Target, the uncharacterized protein MJ0754 from Methanocaldococcus jannaschii: MLEYISSLPKQPISEEEKEGLIEMREEEKLARDVYLTLYNKWKLQIFKNIAESEQTHMDAVKYLLEKYNIPDPVKNDSIGVFSNPKFEELYKKLVEKGDKSEVDALKVGATIEDLDIADLEKWINKTDNEDIKFVYENLMKGSRNHMRAFVRMLNNYGSNYTPQYISKEEYEEIISSSTERGMNR

Starting nanobody, numbered sequentially along the chain: QVQLQESGGGLVQPGGSLRLSCAASGFTFSIYYMGWVRQAPGEGREWVSAINGGGSKTYYADSVKGRFTIARDNVKNTLYLLMDSLKSDDTAVYYCARALLFGDDPLAEIDYWGQGTQVTVSS

All structures and binding effects here are inferred by computation rather than measured.

Problem: Does the binder mutant p.Leu100Tyr bind better or worse than the starting design?

Solution: Far worse; predicted binding drops sharply. Leu100, in CDR3, rests against target Lys93 and Leu94, whereas the mutant cannot be placed reliably. Tyrosine's size or polar hydroxyl may suit this helical surface poorly. The starting sequence remains the working design.

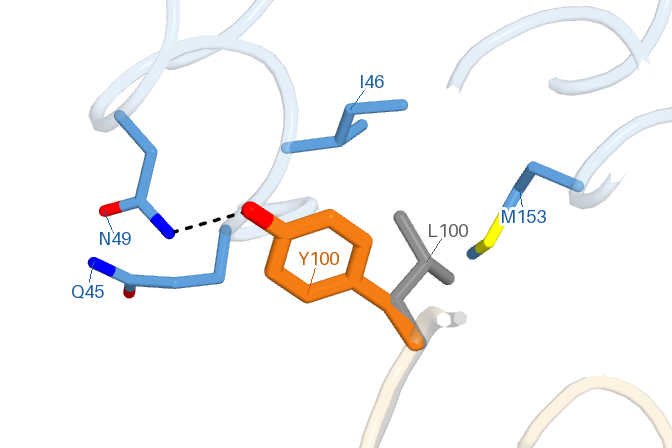
Change p.Leu100Tyr, with the old binder overlaid on the new pose, the old side chain gray, the new one orange and target Gln45, Ile46, Asn49 and Met153 blue. Dashes in these pictures mark polar contacts in a single prediction; the description keeps to bonds found in a majority of the models.

Problem: Do p.Tyr33Phe, p.Ser56Gly and p.Leu100Phe together improve recognition of the target?

Solution: Yes, predicted recognition improves. Binder Phe100 keeps leucine's contacts and also reaches target Leu90, plausibly covering more hydrophobic surface. In CDR1, Phe33 still touches target Gln164 but loses the hydrogen bond to its backbone. In CDR2, Gly56 gives up a glancing contact with target Tyr165. Binder Glu109 also loses its salt bridge to target Lys97. No single change can take the credit, and all three enter the working design.

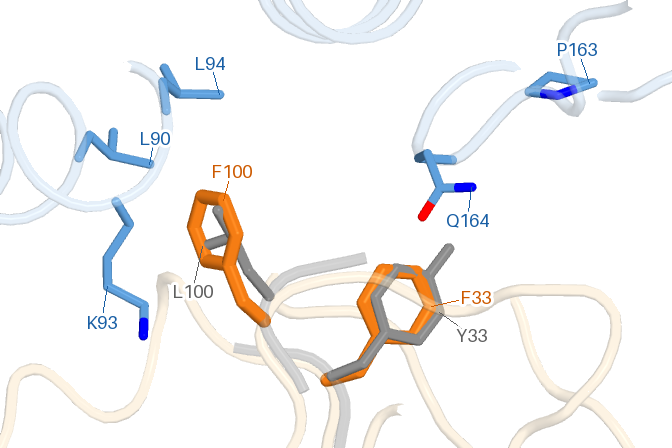
Changes p.Leu100Phe and p.Tyr33Phe with target Leu90, Lys93, Leu94, Pro163 and Gln164.

Problem: What impact do p.Phe33Tyr, p.Lys57Ile and p.Phe100Leu have on binding strength?

Solution: Computed binding strength decreases. Lys57, in CDR2, hydrogen-bonds to the target backbone at Pro163 and Ile166, while isoleucine only leans against target Pro163 and Lys168. Binder Leu100 no longer reaches target Leu90, although Tyr33 gains a bond to the backbone of target Pro163. Either loss could matter, and none of the changes is kept.

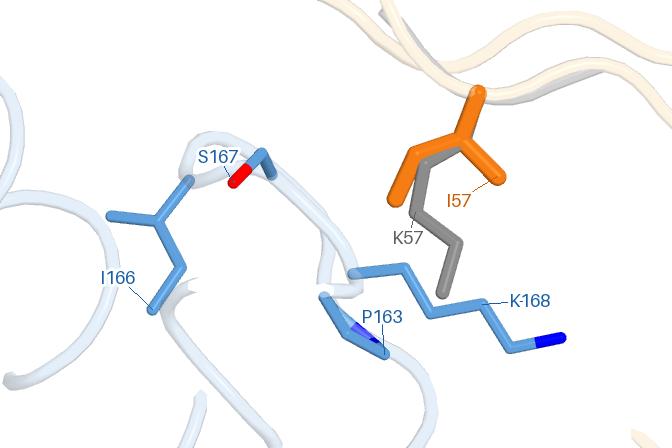
Change p.Lys57Ile, with the old binder overlaid on the new pose, beside target Pro163, Ile166, Ser167 and Lys168.

Problem: How does a mutant with p.Phe29Ser, p.Tyr32Phe and p.Leu107Glu compare with the working design?

Solution: It is predicted to underperform. Tyr32, in CDR1, touches and hydrogen-bonds to target Glu89; phenylalanine lacks the hydroxyl and lies against target Lys93. Binder positions 29 and 107 make no lasting target contact before or after, though replacing their hydrophobic side chains could disturb the loops. The lost bond is thus only one possible cause. The working design stands.

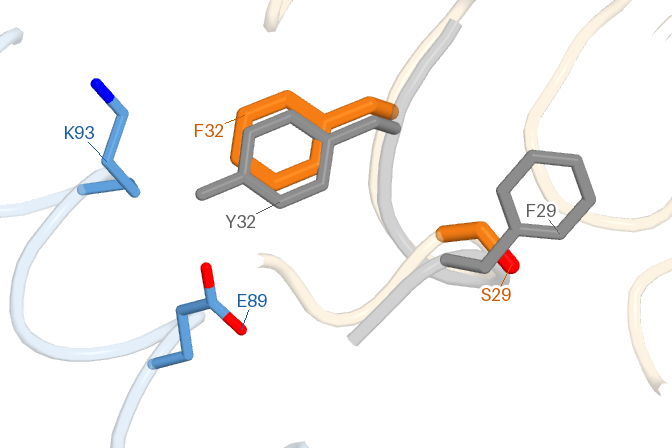
Changes p.Tyr32Phe and p.Phe29Ser with target Glu89 and Lys93.

Problem: Does a mutant with p.Thr28Ile, p.Ile31Phe and p.Leu101Gly hold the target more tightly?

Solution: Seemingly not; its modelled grip loosens greatly. In CDR1, Ile28 loses both hydrogen bonds that threonine makes to target Glu89. Binder Phe31 keeps target Leu90 but trades Lys86 and Glu89 for Leu94, Leu115 and Tyr165, and the whole binder shifts. In CDR3, Leu101 lies against target Lys97 and Gln164, while glycine only grazes Gln164. The new contacts apparently cannot offset these losses, and the changes are dropped.

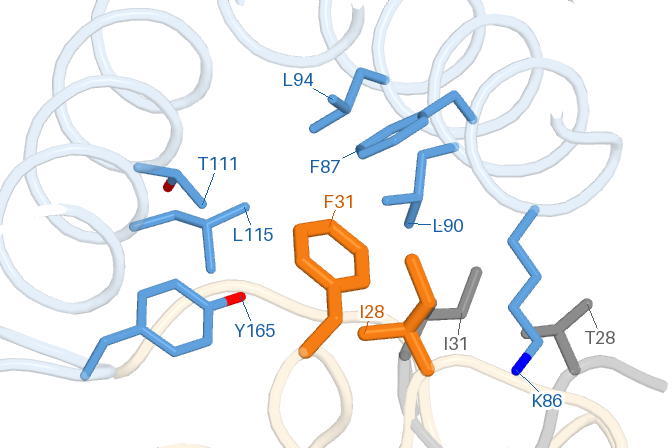
Changes p.Ile31Phe and p.Thr28Ile with target residues including Lys86, Leu90, Leu94, Leu115 and Tyr165.

Problem: Would p.Tyr32Glu bind better or worse than the working design?

Solution: Far worse; predicted binding falls steeply. Binder Tyr32 donates a hydrogen bond to target Glu89, and glutamate would put a negative charge beside that acid while removing the ring. Repulsion is a reasonable inference, although no dependable pose is available to show it. Tyr32 stays.

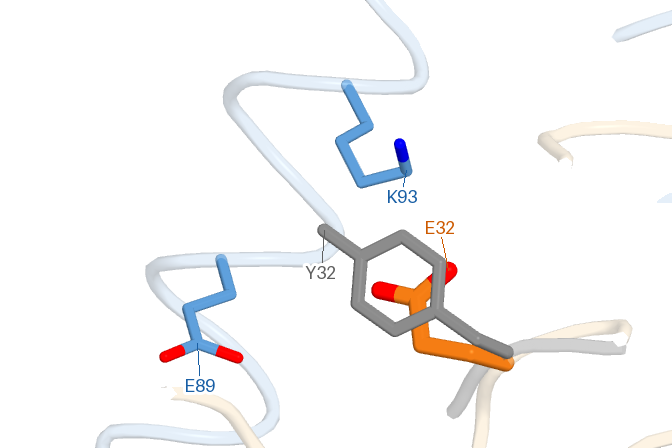
Change p.Tyr32Glu with target Glu89 and Lys93.

Problem: Do p.Tyr32Phe, p.Ala99Leu and p.Ile110Val confer improved recognition?

Solution: No, predicted recognition worsens greatly, and the binder's placement becomes uncertain. Binder position 32 again loses the hydroxyl that serves target Glu89. Ala99 and Ile110, in CDR3, have no steady hold on the target, so their replacements may act through loop shape. The effects cannot be separated, and none of the changes is kept.

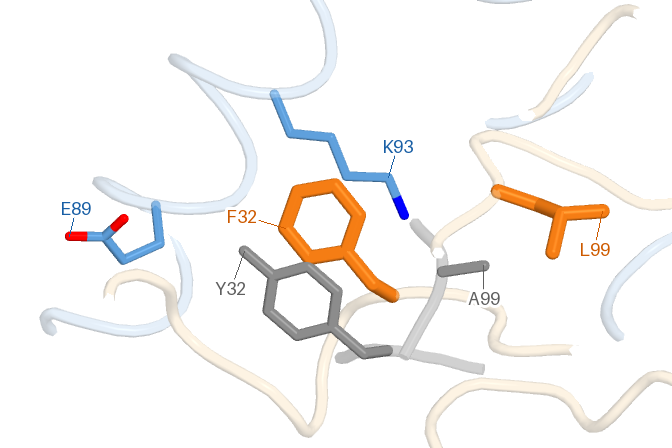
Changes p.Tyr32Phe and p.Ala99Leu with target Glu89 and Lys93.

Problem: What does p.Ile31Phe alone do to binding strength?

Solution: Computed binding strength decreases sharply. Binder Ile31 nestles among target Lys86, Glu89 and Leu90, and the mutant has no trustworthy pose. The ring may be too bulky for that spot, which would also fit the shifted pose of the earlier mutant containing it. Ile31 stays.

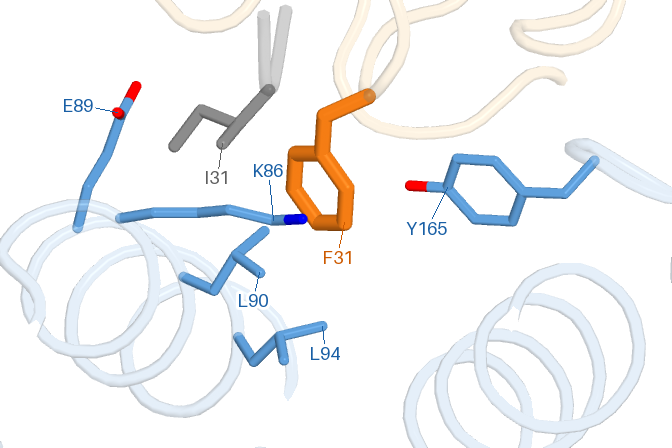
Change p.Ile31Phe with target Lys86, Glu89, Leu90, Leu94 and Tyr165.

Problem: How does p.Gly54Asp fare against the working design?

Solution: It is predicted to outperform it. Neither glycine nor aspartate at this CDR2 position makes a lasting contact with the target, so contacts do not explain the gain. Asp54 joins the working design.

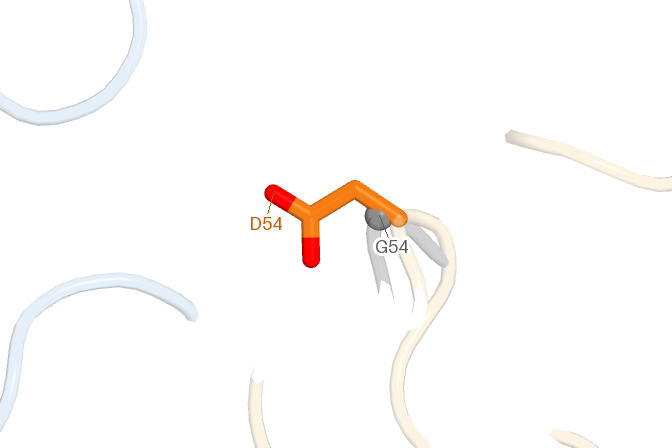
Change p.Gly54Asp, with no target residue near enough to draw.

Problem: Does p.Phe33Tyr hold on to the target more tightly?

Solution: Seemingly not; its modelled grip stays similar. Binder Phe33 rests on target Gln164, whereas tyrosine hydrogen-bonds to that residue's backbone and side chain. Such bonds may only repay the cost of removing water from the polar groups. The working design is unchanged.

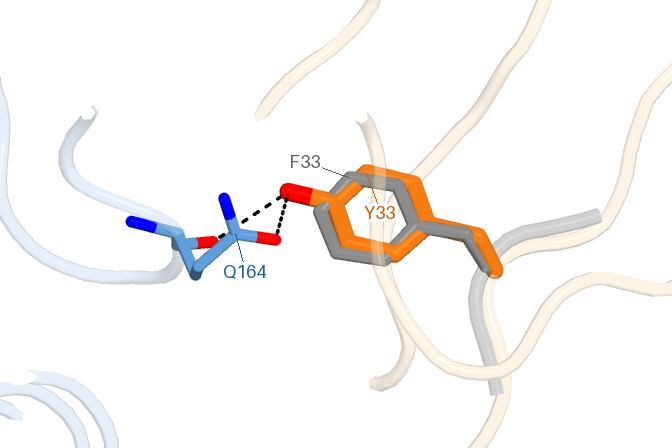
Change p.Phe33Tyr with target Gln164.

Problem: Does p.Phe33Lys bind better or worse than the working design?

Solution: Neither; predicted binding is about the same. Binder Lys33 keeps contact with target Gln164 and bonds to its backbone. Meanwhile, binder Asn52 and Lys57 lose their bonds to the target backbone at Gln164 and Pro163, so gains and losses may cancel. The change is not adopted.

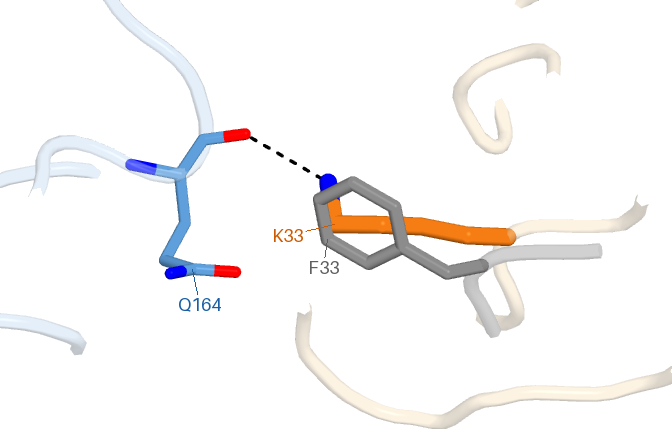
Change p.Phe33Lys with target Gln164.

Problem: Do p.Phe33Leu, p.Leu101Tyr and p.Phe102Ser improve recognition?

Solution: No; predicted recognition is essentially unaffected. Binder Leu33 loses contact with target Gln164. Binder Tyr101 hydrogen-bonds to that glutamine but leaves target Lys97. In CDR3, Ser102 meets target Lys97 and Val108, and its backbone bonds to target Thr111 instead of Gln164. Binder Gly103 adds bonds to target Thr111 and Thr162. The rearrangement looks like an even trade, and the working design stands.

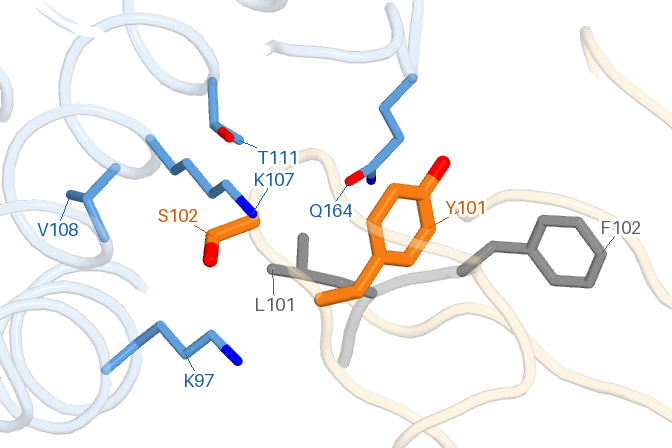
Changes p.Phe102Ser and p.Leu101Tyr, with the old binder overlaid on the new pose, beside target Lys97, Lys107, Val108, Thr111 and Gln164.

Problem: What impact does p.Thr28Arg have on binding strength?

Solution: Computed binding strength decreases greatly. Although arginine could in principle pair with target Glu89, it lies against target Pro85 and Lys86 and loses both of threonine's hydrogen bonds to the acid. Binder Asn52 and Lys57 also lose their bonds to the target backbone. A short hydrogen-bonding side chain seems to fit better here than a long charged one. Thr28 stays.

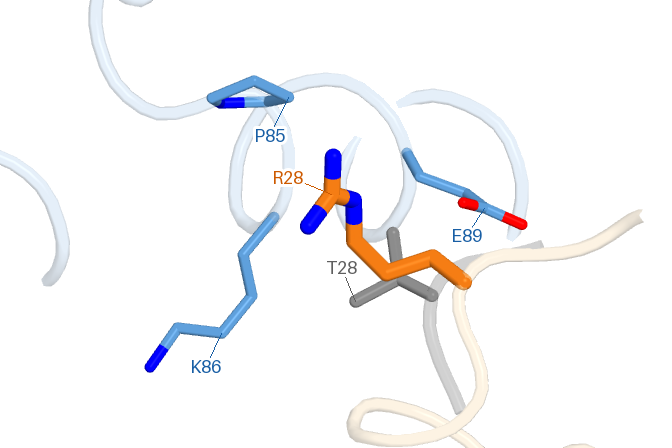
Change p.Thr28Arg with target Pro85, Lys86 and Glu89.

Problem: How does p.Phe33Trp compare with the working design?

Solution: It is predicted to do better. Binder Trp33 keeps phenylalanine's contact with target Gln164 and adds a hydrogen bond to its side chain, while binder Lys57 also settles against that glutamine. Tyrosine and lysine form hydrogen bonds here without a gain, so the advantage may come from combining a bond with a broader ring. Trp33 is kept.

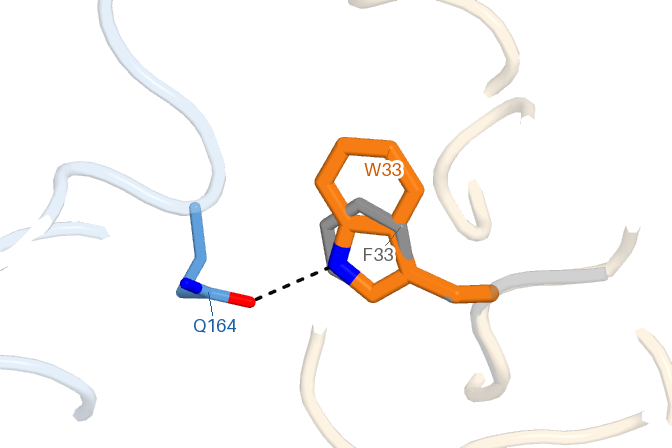
Change p.Phe33Trp with target Gln164.

The best design overall carries p.Tyr33Trp, p.Gly54Asp, p.Ser56Gly and p.Leu100Phe. It has a confidently modelled interface and is predicted to bind far better than the starting nanobody.

Final sequence: QVQLQESGGGLVQPGGSLRLSCAASGFTFSIYWMGWVRQAPGEGREWVSAINGDGGKTYYADSVKGRFTIARDNVKNTLYLLMDSLKSDDTAVYYCARAFLFGDDPLAEIDYWGQGTQVTVSS

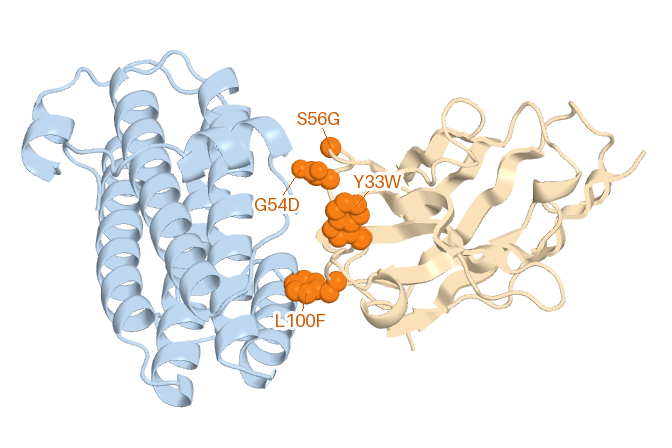
The final complex, with the target pale blue, the binder pale orange and side chains that differ from the start as orange spheres.

The predictions favor a binder that engages both the target helix from Lys86 to Lys97 and the target loop around Gln164. On the helix, they favor small, polar Thr28 and hydroxyl-bearing Tyr32 in the binder, both bonded to target Glu89, with compact, hydrophobic Ile31 alongside. Binder Phe100 offers a nonpolar ring to target Leu90, Lys93 and Leu94, though its benefit is never isolated. Acidic binder residues Glu109 and Asp111, neither of them varied, pair with target Lys97 and Lys93.

At the target loop, binder position 33 tolerates several side chains but does best with tryptophan, while binder Asn52 and Lys57 supply hydrogen bonds to the target backbone. Binder positions 101 and 102 accept at least one joint rearrangement, and Asp54 is favored for reasons the contacts leave open. The predictions argue against giving the binder arginine at 28, phenylalanine at 31, glutamate at 32 or tyrosine at 100. From combined changes only, they also caution against removing the Tyr32 hydroxyl, the Lys57 amine or the Leu101 side chain.